Researcher: How does a nanobody grip a surface made largely of loops, where exposed backbone and charged side chains lie among small hydrophobic patches? That is the problem at this site on the Ragulator complex protein LAMTOR5.

Target: MEAALEQHLEDTMKNPSIVGVLCTDSQGLSLGCCGSLSDKHAGVISILPQYAAKLTSDPTDVPVVCLESDNGIVMIQKHDHLTVAVHKVTS

Starting nanobody: QLQLVESGGGLVQAGGSMRLSCAASGTVDFLGAGWHRQAPGKQRELVAKIVDDWELYDDSVKGRFTISRDNTKNTVYLQMNSLKVEDTAVYYCAAVDSSDPNRLYWGQGTQVTVSS

Here is the predicted structure of the unmutated complex.
Amino acid sequence: MEAALEQHLEDTMKNPSIVGVLCTDSQGLSLGCCGSLSDKHAGVISILPQYAAKLTSDPTDVPVVCLESDNGIVMIQKHDHLTVAVHKVTS
Amino acid sequence: QLQLVESGGGLVQAGGSMRLSCAASGTVDFLGAGWHRQAPGKQRELVAKIVDDWELYDDSVKGRFTISRDNTKNTVYLQMNSLKVEDTAVYYCAAVDSSDPNRLYWGQGTQVTVSS
């Protein structure tokens, strides 16, 4: 895994409100996970922003998917060939 | 409401060791916990974090500090070895209770002073 990706995941986890992070490729393969998110979530997490992008006419305008629940927020963003999910608790 | 009580701080000589404890009130199951520190004139920064089996350490403390938890006591520890004067700071415990994940809790802080 690229050193820049690994550092980004670690930097993200430095936020005390963040309890999980996952990065996956476009095939649903986990490239790294921390905390509350694990490899088993990679398939679903990789697909959600791909389907959400079908709601736009510009394939380069990929929406951020936010899953808000009693367990906080899971924010899922696709950037190029990577999808990153962040599990953040509200405060 | 979760209350976090820190203990173990104080004065220690450089090269020495110290163990901080952070005990939660009541019976809780930590979703995640961490130690942060704030030196005079600096911003509060992460020292170490633990979520389930996953651990993260700031580069300045890797190999010297170890975070751990005892689920039977709802307590999080920070073992600090090979202490340096630069480790002098107020250390704060932060935690998220798995039964109330919408709340981030902070302790009151404990002073750690490392003398040369």

Modeller: It has to cover the hydrophobic patches without leaving buried polar groups unpaired. Every structure and binding effect here is computed rather than measured. Numbering runs sequentially along each chain, not by an antibody scheme. Each mutant is built on the best design so far, the reference, and compared with it.

Researcher: What does D52S/N102L do to the starting nanobody?

Modeller: It makes a poorer predicted binder. In the reference, N102 in CDR3 hydrogen-bonds to target T90, while D52 in CDR2 has no lasting contact. A leucine side chain cannot make that bond, but the mutant has no reliable pose, and the two changes cannot be separated.

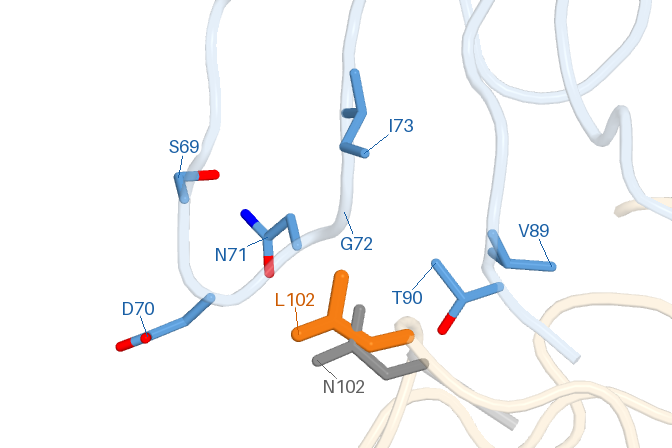
Binder change N102L near target N71, V89 and T90, with the old side chain gray, the new one orange and target residues blue. Here and below, any dashes link polar atoms that lie close in one sampled model; the text follows the consensus of the predictions, so the two can differ.

Researcher: And K49L/P101T?

Modeller: That mutant is a far poorer predicted binder, and its placement is uncertain. K49 in CDR2 normally hydrogen-bonds to the backbone of target M13, N15 and I18, while P101 in CDR3 rests against target D70 and N71. Lysine's ammonium group suits a cluster of backbone carbonyls, and leucine offers them no donor. That is a likely cost, though P101T may contribute.

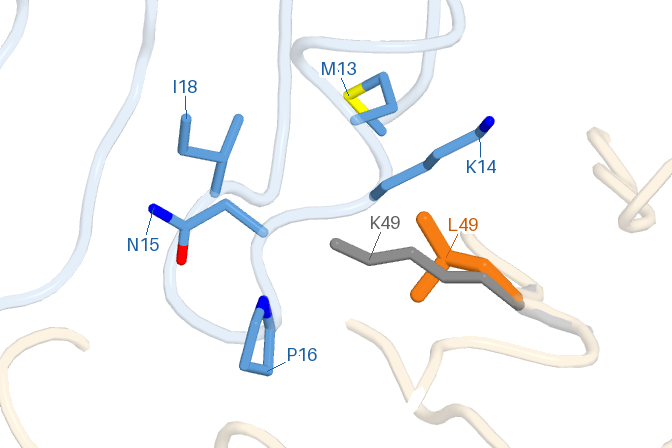
K49L laid onto the reference pose, with target M13, N15 and I18.

Researcher: What about G32Q/D52L, in CDR1 and CDR2?

Modeller: The result is a poorer predicted binder. Neither original residue holds a steady contact with the target, and the mutant does not dock convincingly, so the contacts leave this unexplained.

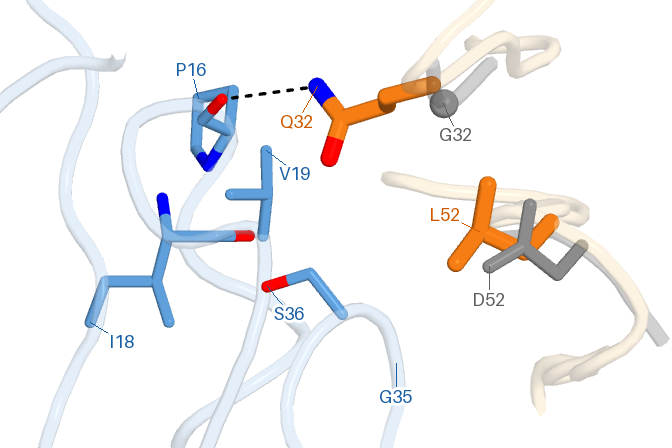
G32Q/D52L with target P16, I18, V19, G35 and S36.

Researcher: How does V51W/N102S fare?

Modeller: It is a much poorer predicted binder, with no trustworthy pose. V51 in CDR2 lies against target G35. Glycine has no side chain, so the chains come close there, and tryptophan may simply not fit. The shorter serine could also miss the bond that N102 makes to target T90.

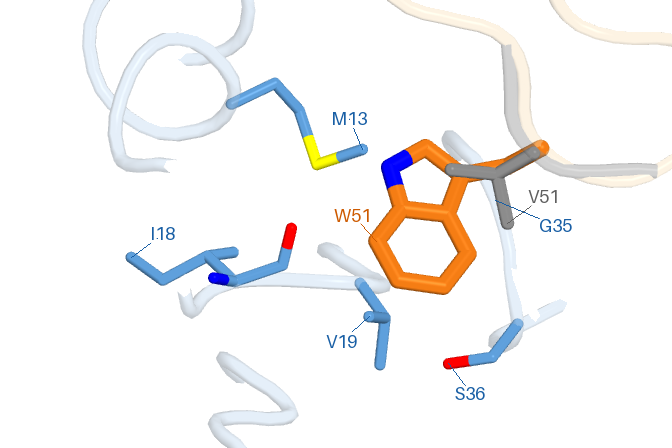
V51W laid onto the reference pose, beside target V19, G35 and S36.

Researcher: What happens with D52S/L56I?

Modeller: A far poorer predicted binder comes out, with no settled placement. In the reference, L56 in CDR2 touches target E10 and M13, whereas D52 has no regular partner. Isoleucine is just as hydrophobic but branches nearer the backbone, so shape may matter here. D52S is not tested alone, however, and could share the blame.

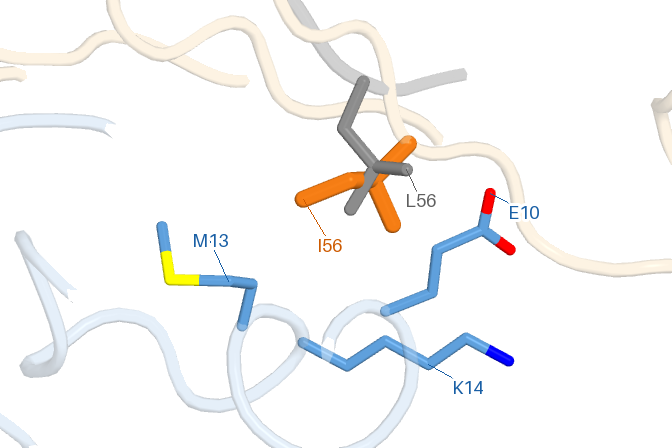
L56I with target E10, M13 and K14.

Researcher: And the single change R103Y?

Modeller: This one is a poorer predicted binder. R103 in CDR3 only grazes target T90, and the tyrosine mutant cannot be placed with confidence. The loss belongs to this change, but so light a contact hardly accounts for it.

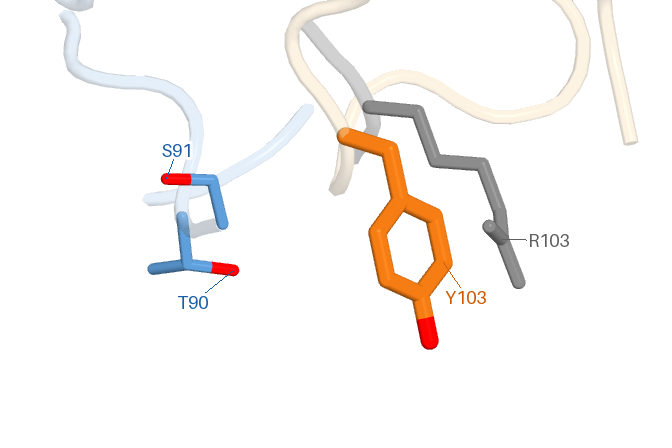
R103Y beside target T90 and S91.

Researcher: What does V51H/N102V give?

Modeller: A much poorer predicted binder, without a dependable pose. Histidine puts a larger, polar ring where the binder's V51 meets target G35, and valine at 102 has no side-chain group to bond with target T90. Either could be costly.

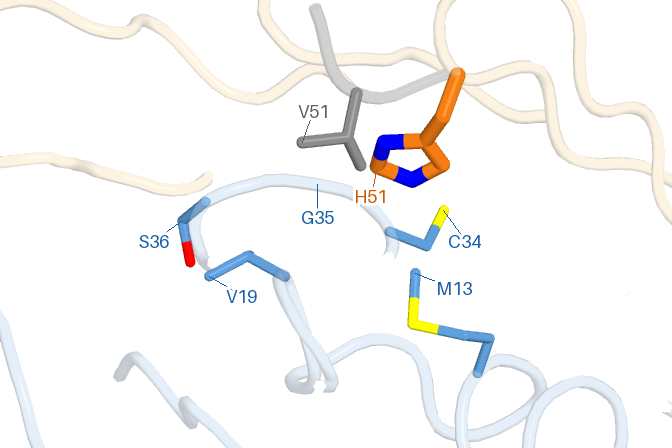
V51H with target V19, C34, G35 and S36.

Researcher: And two aromatics at those positions, V51Y/N102F?

Modeller: They also yield a far poorer predicted binder, whose contacts cannot be read reliably. Judging from the reference, tyrosine may crowd target G35, while phenylalanine gives up the hydrogen bond to target T90. Extra hydrophobic surface helps only where there is room to bury it.

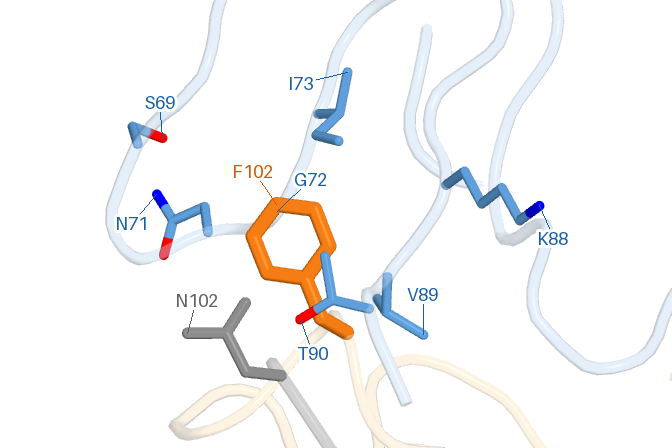
N102F laid onto the reference pose, near target N71, V89 and T90.

Researcher: How about V51R/R103H?

Modeller: The mutant is a far poorer predicted binder and finds no clear pose. A long, charged side chain replaces the valine against target G35, and the arginine that brushes target T90 is gone. Four larger replacements for the binder's V51 now accompany large losses. That suggests a tight space, although each comes with a second change.

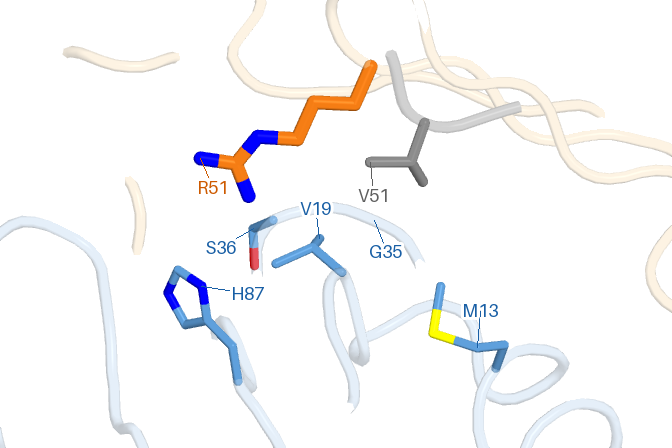
V51R with target V19, G35, S36 and H87.

Researcher: What about D29T/N102D?

Modeller: It is about as good a predicted binder as the reference, which stays unchanged. Position 29 in CDR1 has no steady contact with either side chain. D102 only skims target T90, where asparagine makes a hydrogen bond. That bond therefore seems dispensable, a reason for caution in blaming earlier losses on it.

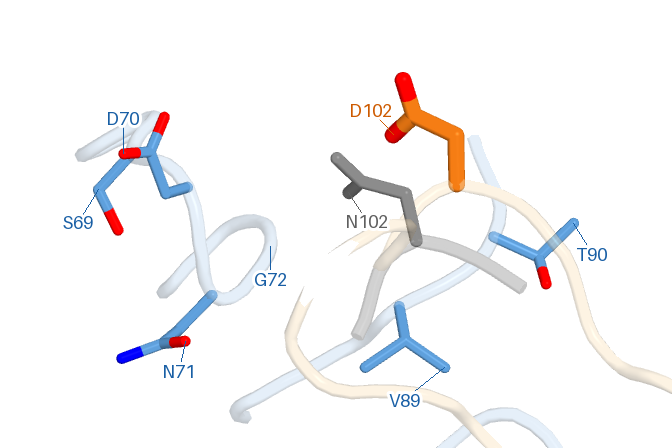
N102D near target D70, N71, V89 and T90.

Researcher: And P101A/L104D, both in CDR3?

Modeller: Together they make a much poorer predicted binder, with no credible placement. The binder's L104 sits against target P16, as do its framework residues H36 and W106. Aspartate would bring a charge into that largely nonpolar cluster, probably at a high cost in lost hydration. Alanine may also disturb the contact of P101 with target D70 and N71.

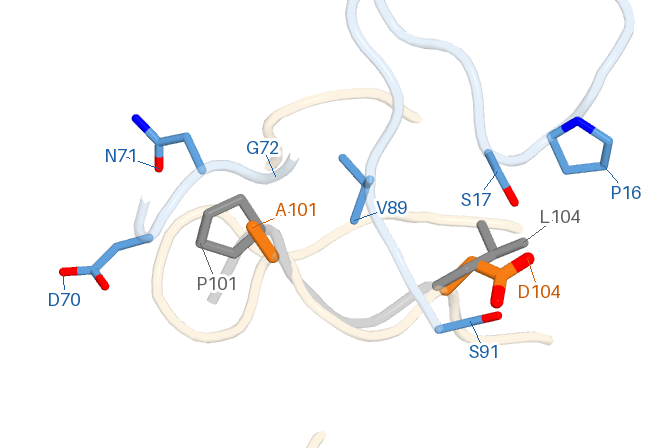
P101A/L104D with target P16, D70, N71 and S91.

Researcher: What does P101D do by itself?

Modeller: It gives a better predicted binder and becomes the reference. Proline's contacts with target D70 and N71 disappear, and aspartate merely brushes target T90. The gains are next door: the binder's N102 now hydrogen-bonds to the backbone of target N71 and packs against N71 and V89. Meanwhile the binder's L56 loses touch with target M13. Removing proline's rigid ring may let CDR3 settle differently, so the benefit need not come from the charge.

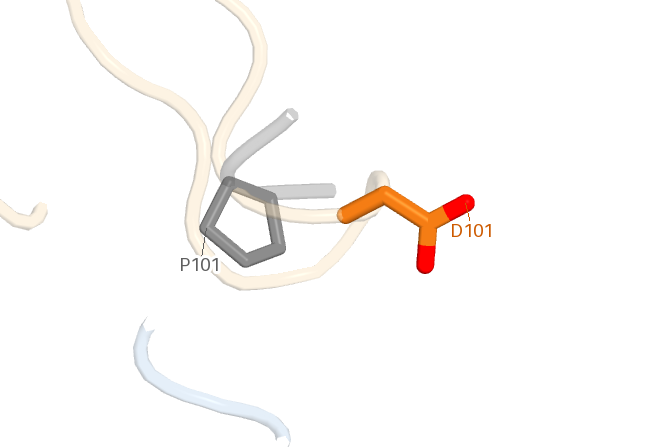
P101D, with the old binder laid onto the new pose and no target residue close enough to be drawn.

Researcher: With D101 carried forward, how does L31V/L104N fare?

Modeller: It is a far poorer predicted binder, with an unresolved pose. In the reference, L31 in CDR1 touches target V19, while L104 lies against target P16 and S91 and shares a backbone hydrogen bond with T90. Valine shortens the first side chain and asparagine makes the second polar. Both polar replacements for L104 accompany large losses, which suggests that hydrophobic cover matters there, though neither is isolated.

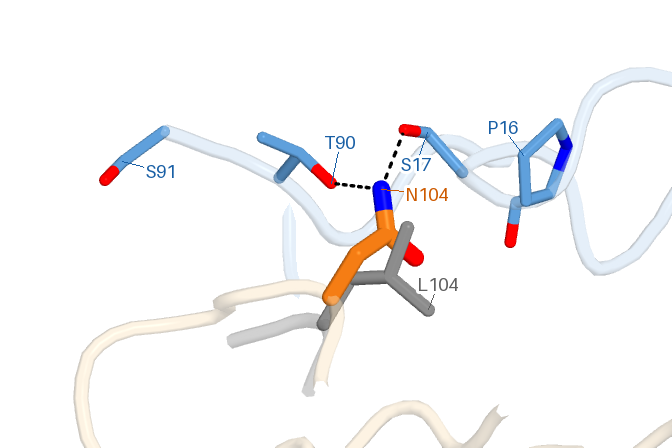
L104N with target P16, S17, T90 and S91.

Researcher: And W54G/V96T?

Modeller: That pair produces a much poorer predicted binder, which cannot be docked reliably. W54 in CDR2 spreads across target M13, C34 and G35, and V96 in CDR3 meets target V89. Glycine removes the whole ring system, while threonine puts a hydroxyl into a nonpolar contact. Both plausibly erode the packing.

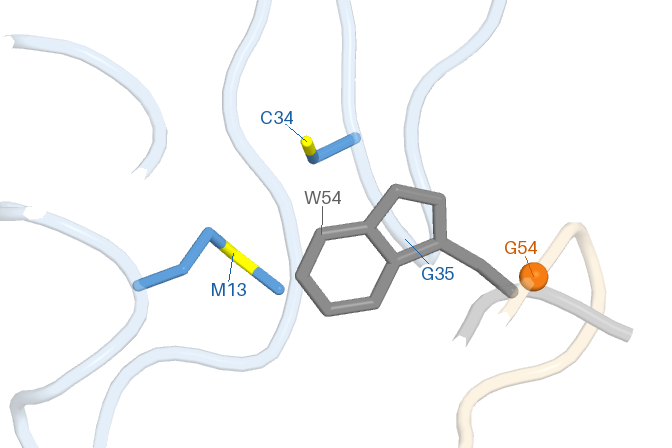
W54G with target M13, C34 and G35.

Researcher: What comes of S99A?

Modeller: It is neither a better nor a poorer predicted binder to any clear degree, so serine stays. This CDR3 position has no persistent target contact before or after, which fits a hydroxyl contributing little to the interface.

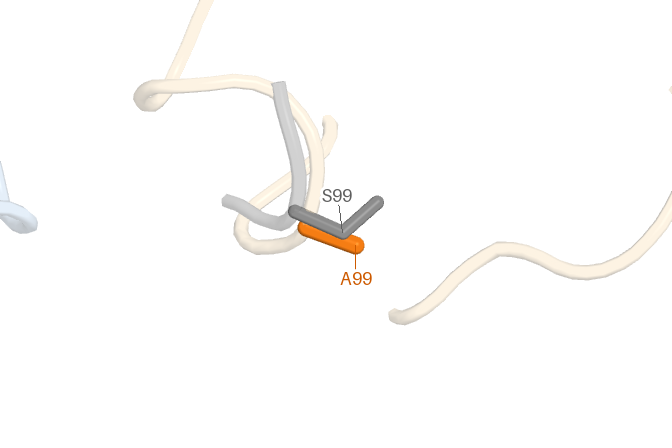
S99A, with no target residue close enough to be drawn.

Researcher: What about D52L/N102H?

Modeller: This is a better predicted binder, and both changes enter the reference. L52 lightly touches target G35 and S36, where aspartate has no steady contact. H102 keeps the packing against target N71 but lacks asparagine's hydrogen bond to that backbone and its contact with target V89. These contacts do not clearly explain the gain, and neither change can take sole credit. D52L also appears in the poorer mutant with G32Q, so a losing pair need not condemn both members.

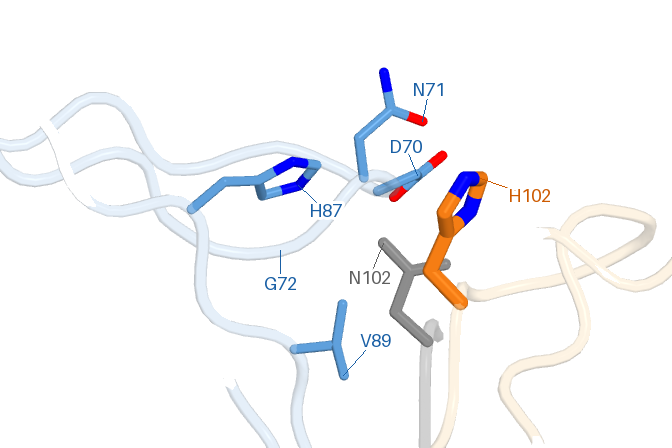
N102H with target D70, N71, G72, H87 and V89.

Researcher: On that background, what does E55I/D101K do?

Modeller: It yields a better predicted binder, which becomes the reference. Before the change, the binder's D101 sits close to target D70, acid beside acid. K101 instead packs against D70, and the binder's H102 gains backbone hydrogen bonds with target D70 and T90. Relief of charge repulsion is a reasonable inference. Position 55 in CDR2 has no steady contact either way, though E55I also removes a negative charge and may contribute.

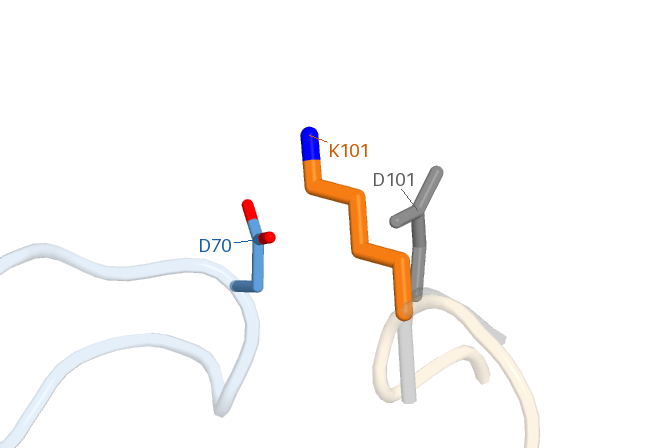
D101K beside target D70.

Researcher: And L56Y?

Modeller: The mutant is a roughly equal predicted binder, so leucine is kept. L56 touches target E10, and tyrosine reaches both E10 and K14. There seems to be room for the ring, but the added contact brings no clear advantage.

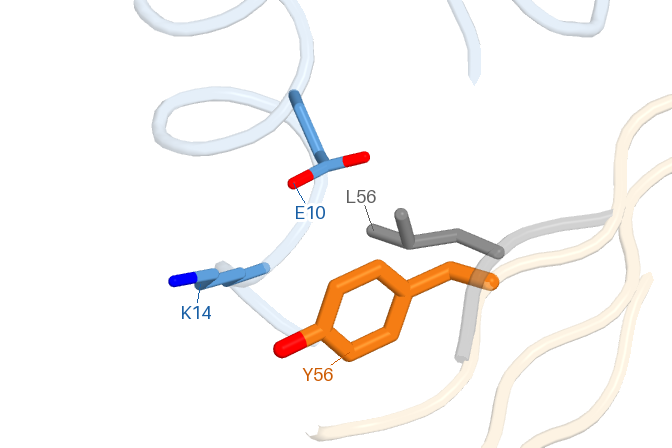
L56Y with target E10 and K14.

Researcher: Which design comes out best overall?

Modeller: The one carrying D52L/E55I/P101K/N102H relative to the start. It is a far better predicted binder than the starting nanobody, and its interface is modelled with confidence.

Its sequence: QLQLVESGGGLVQAGGSMRLSCAASGTVDFLGAGWHRQAPGKQRELVAKIVLDWILYDDSVKGRFTISRDNTKNTVYLQMNSLKVEDTAVYYCAAVDSSDKHRLYWGQGTQVTVSS

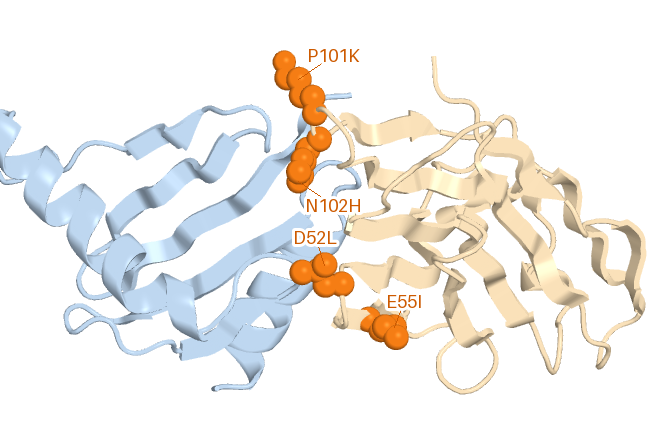
The whole final complex, with the target pale blue, the binder pale orange and the side chains that differ from the start as orange spheres.

Researcher: So what does this target want from a binder?

Modeller: The predictions favor close hydrophobic packing around well-placed hydrogen bonds. The binder's K49 supplies a donor to the backbone of target M13, N15 and I18. Its compact V51 fits against target V19, G35 and S36, and its broad W54 covers target M13, C34 and G35. Binder residues H36, L104 and W106 gather around target P16, while L31 and V96 cover the patch formed by target V19 and V89. The binder's L46 and L56 lie against target K14 and E10, respectively.

In CDR3, they favor lysine at 101 beside target D70, with histidine at 102 lying against target N71 and V89 and making backbone hydrogen bonds with D70 and T90. Those residues arrive together with the binder's I55 and L52, so the support is for the combination.

They argue against bulk at binder position 51, polar side chains at 104, tyrosine at 103, and stripping away K49 or W54. Most of those warnings rest on paired changes and remain inferences. Positions 29 and 99 appear tolerant of the changes tried, and position 56 accepts tyrosine about as well as leucine.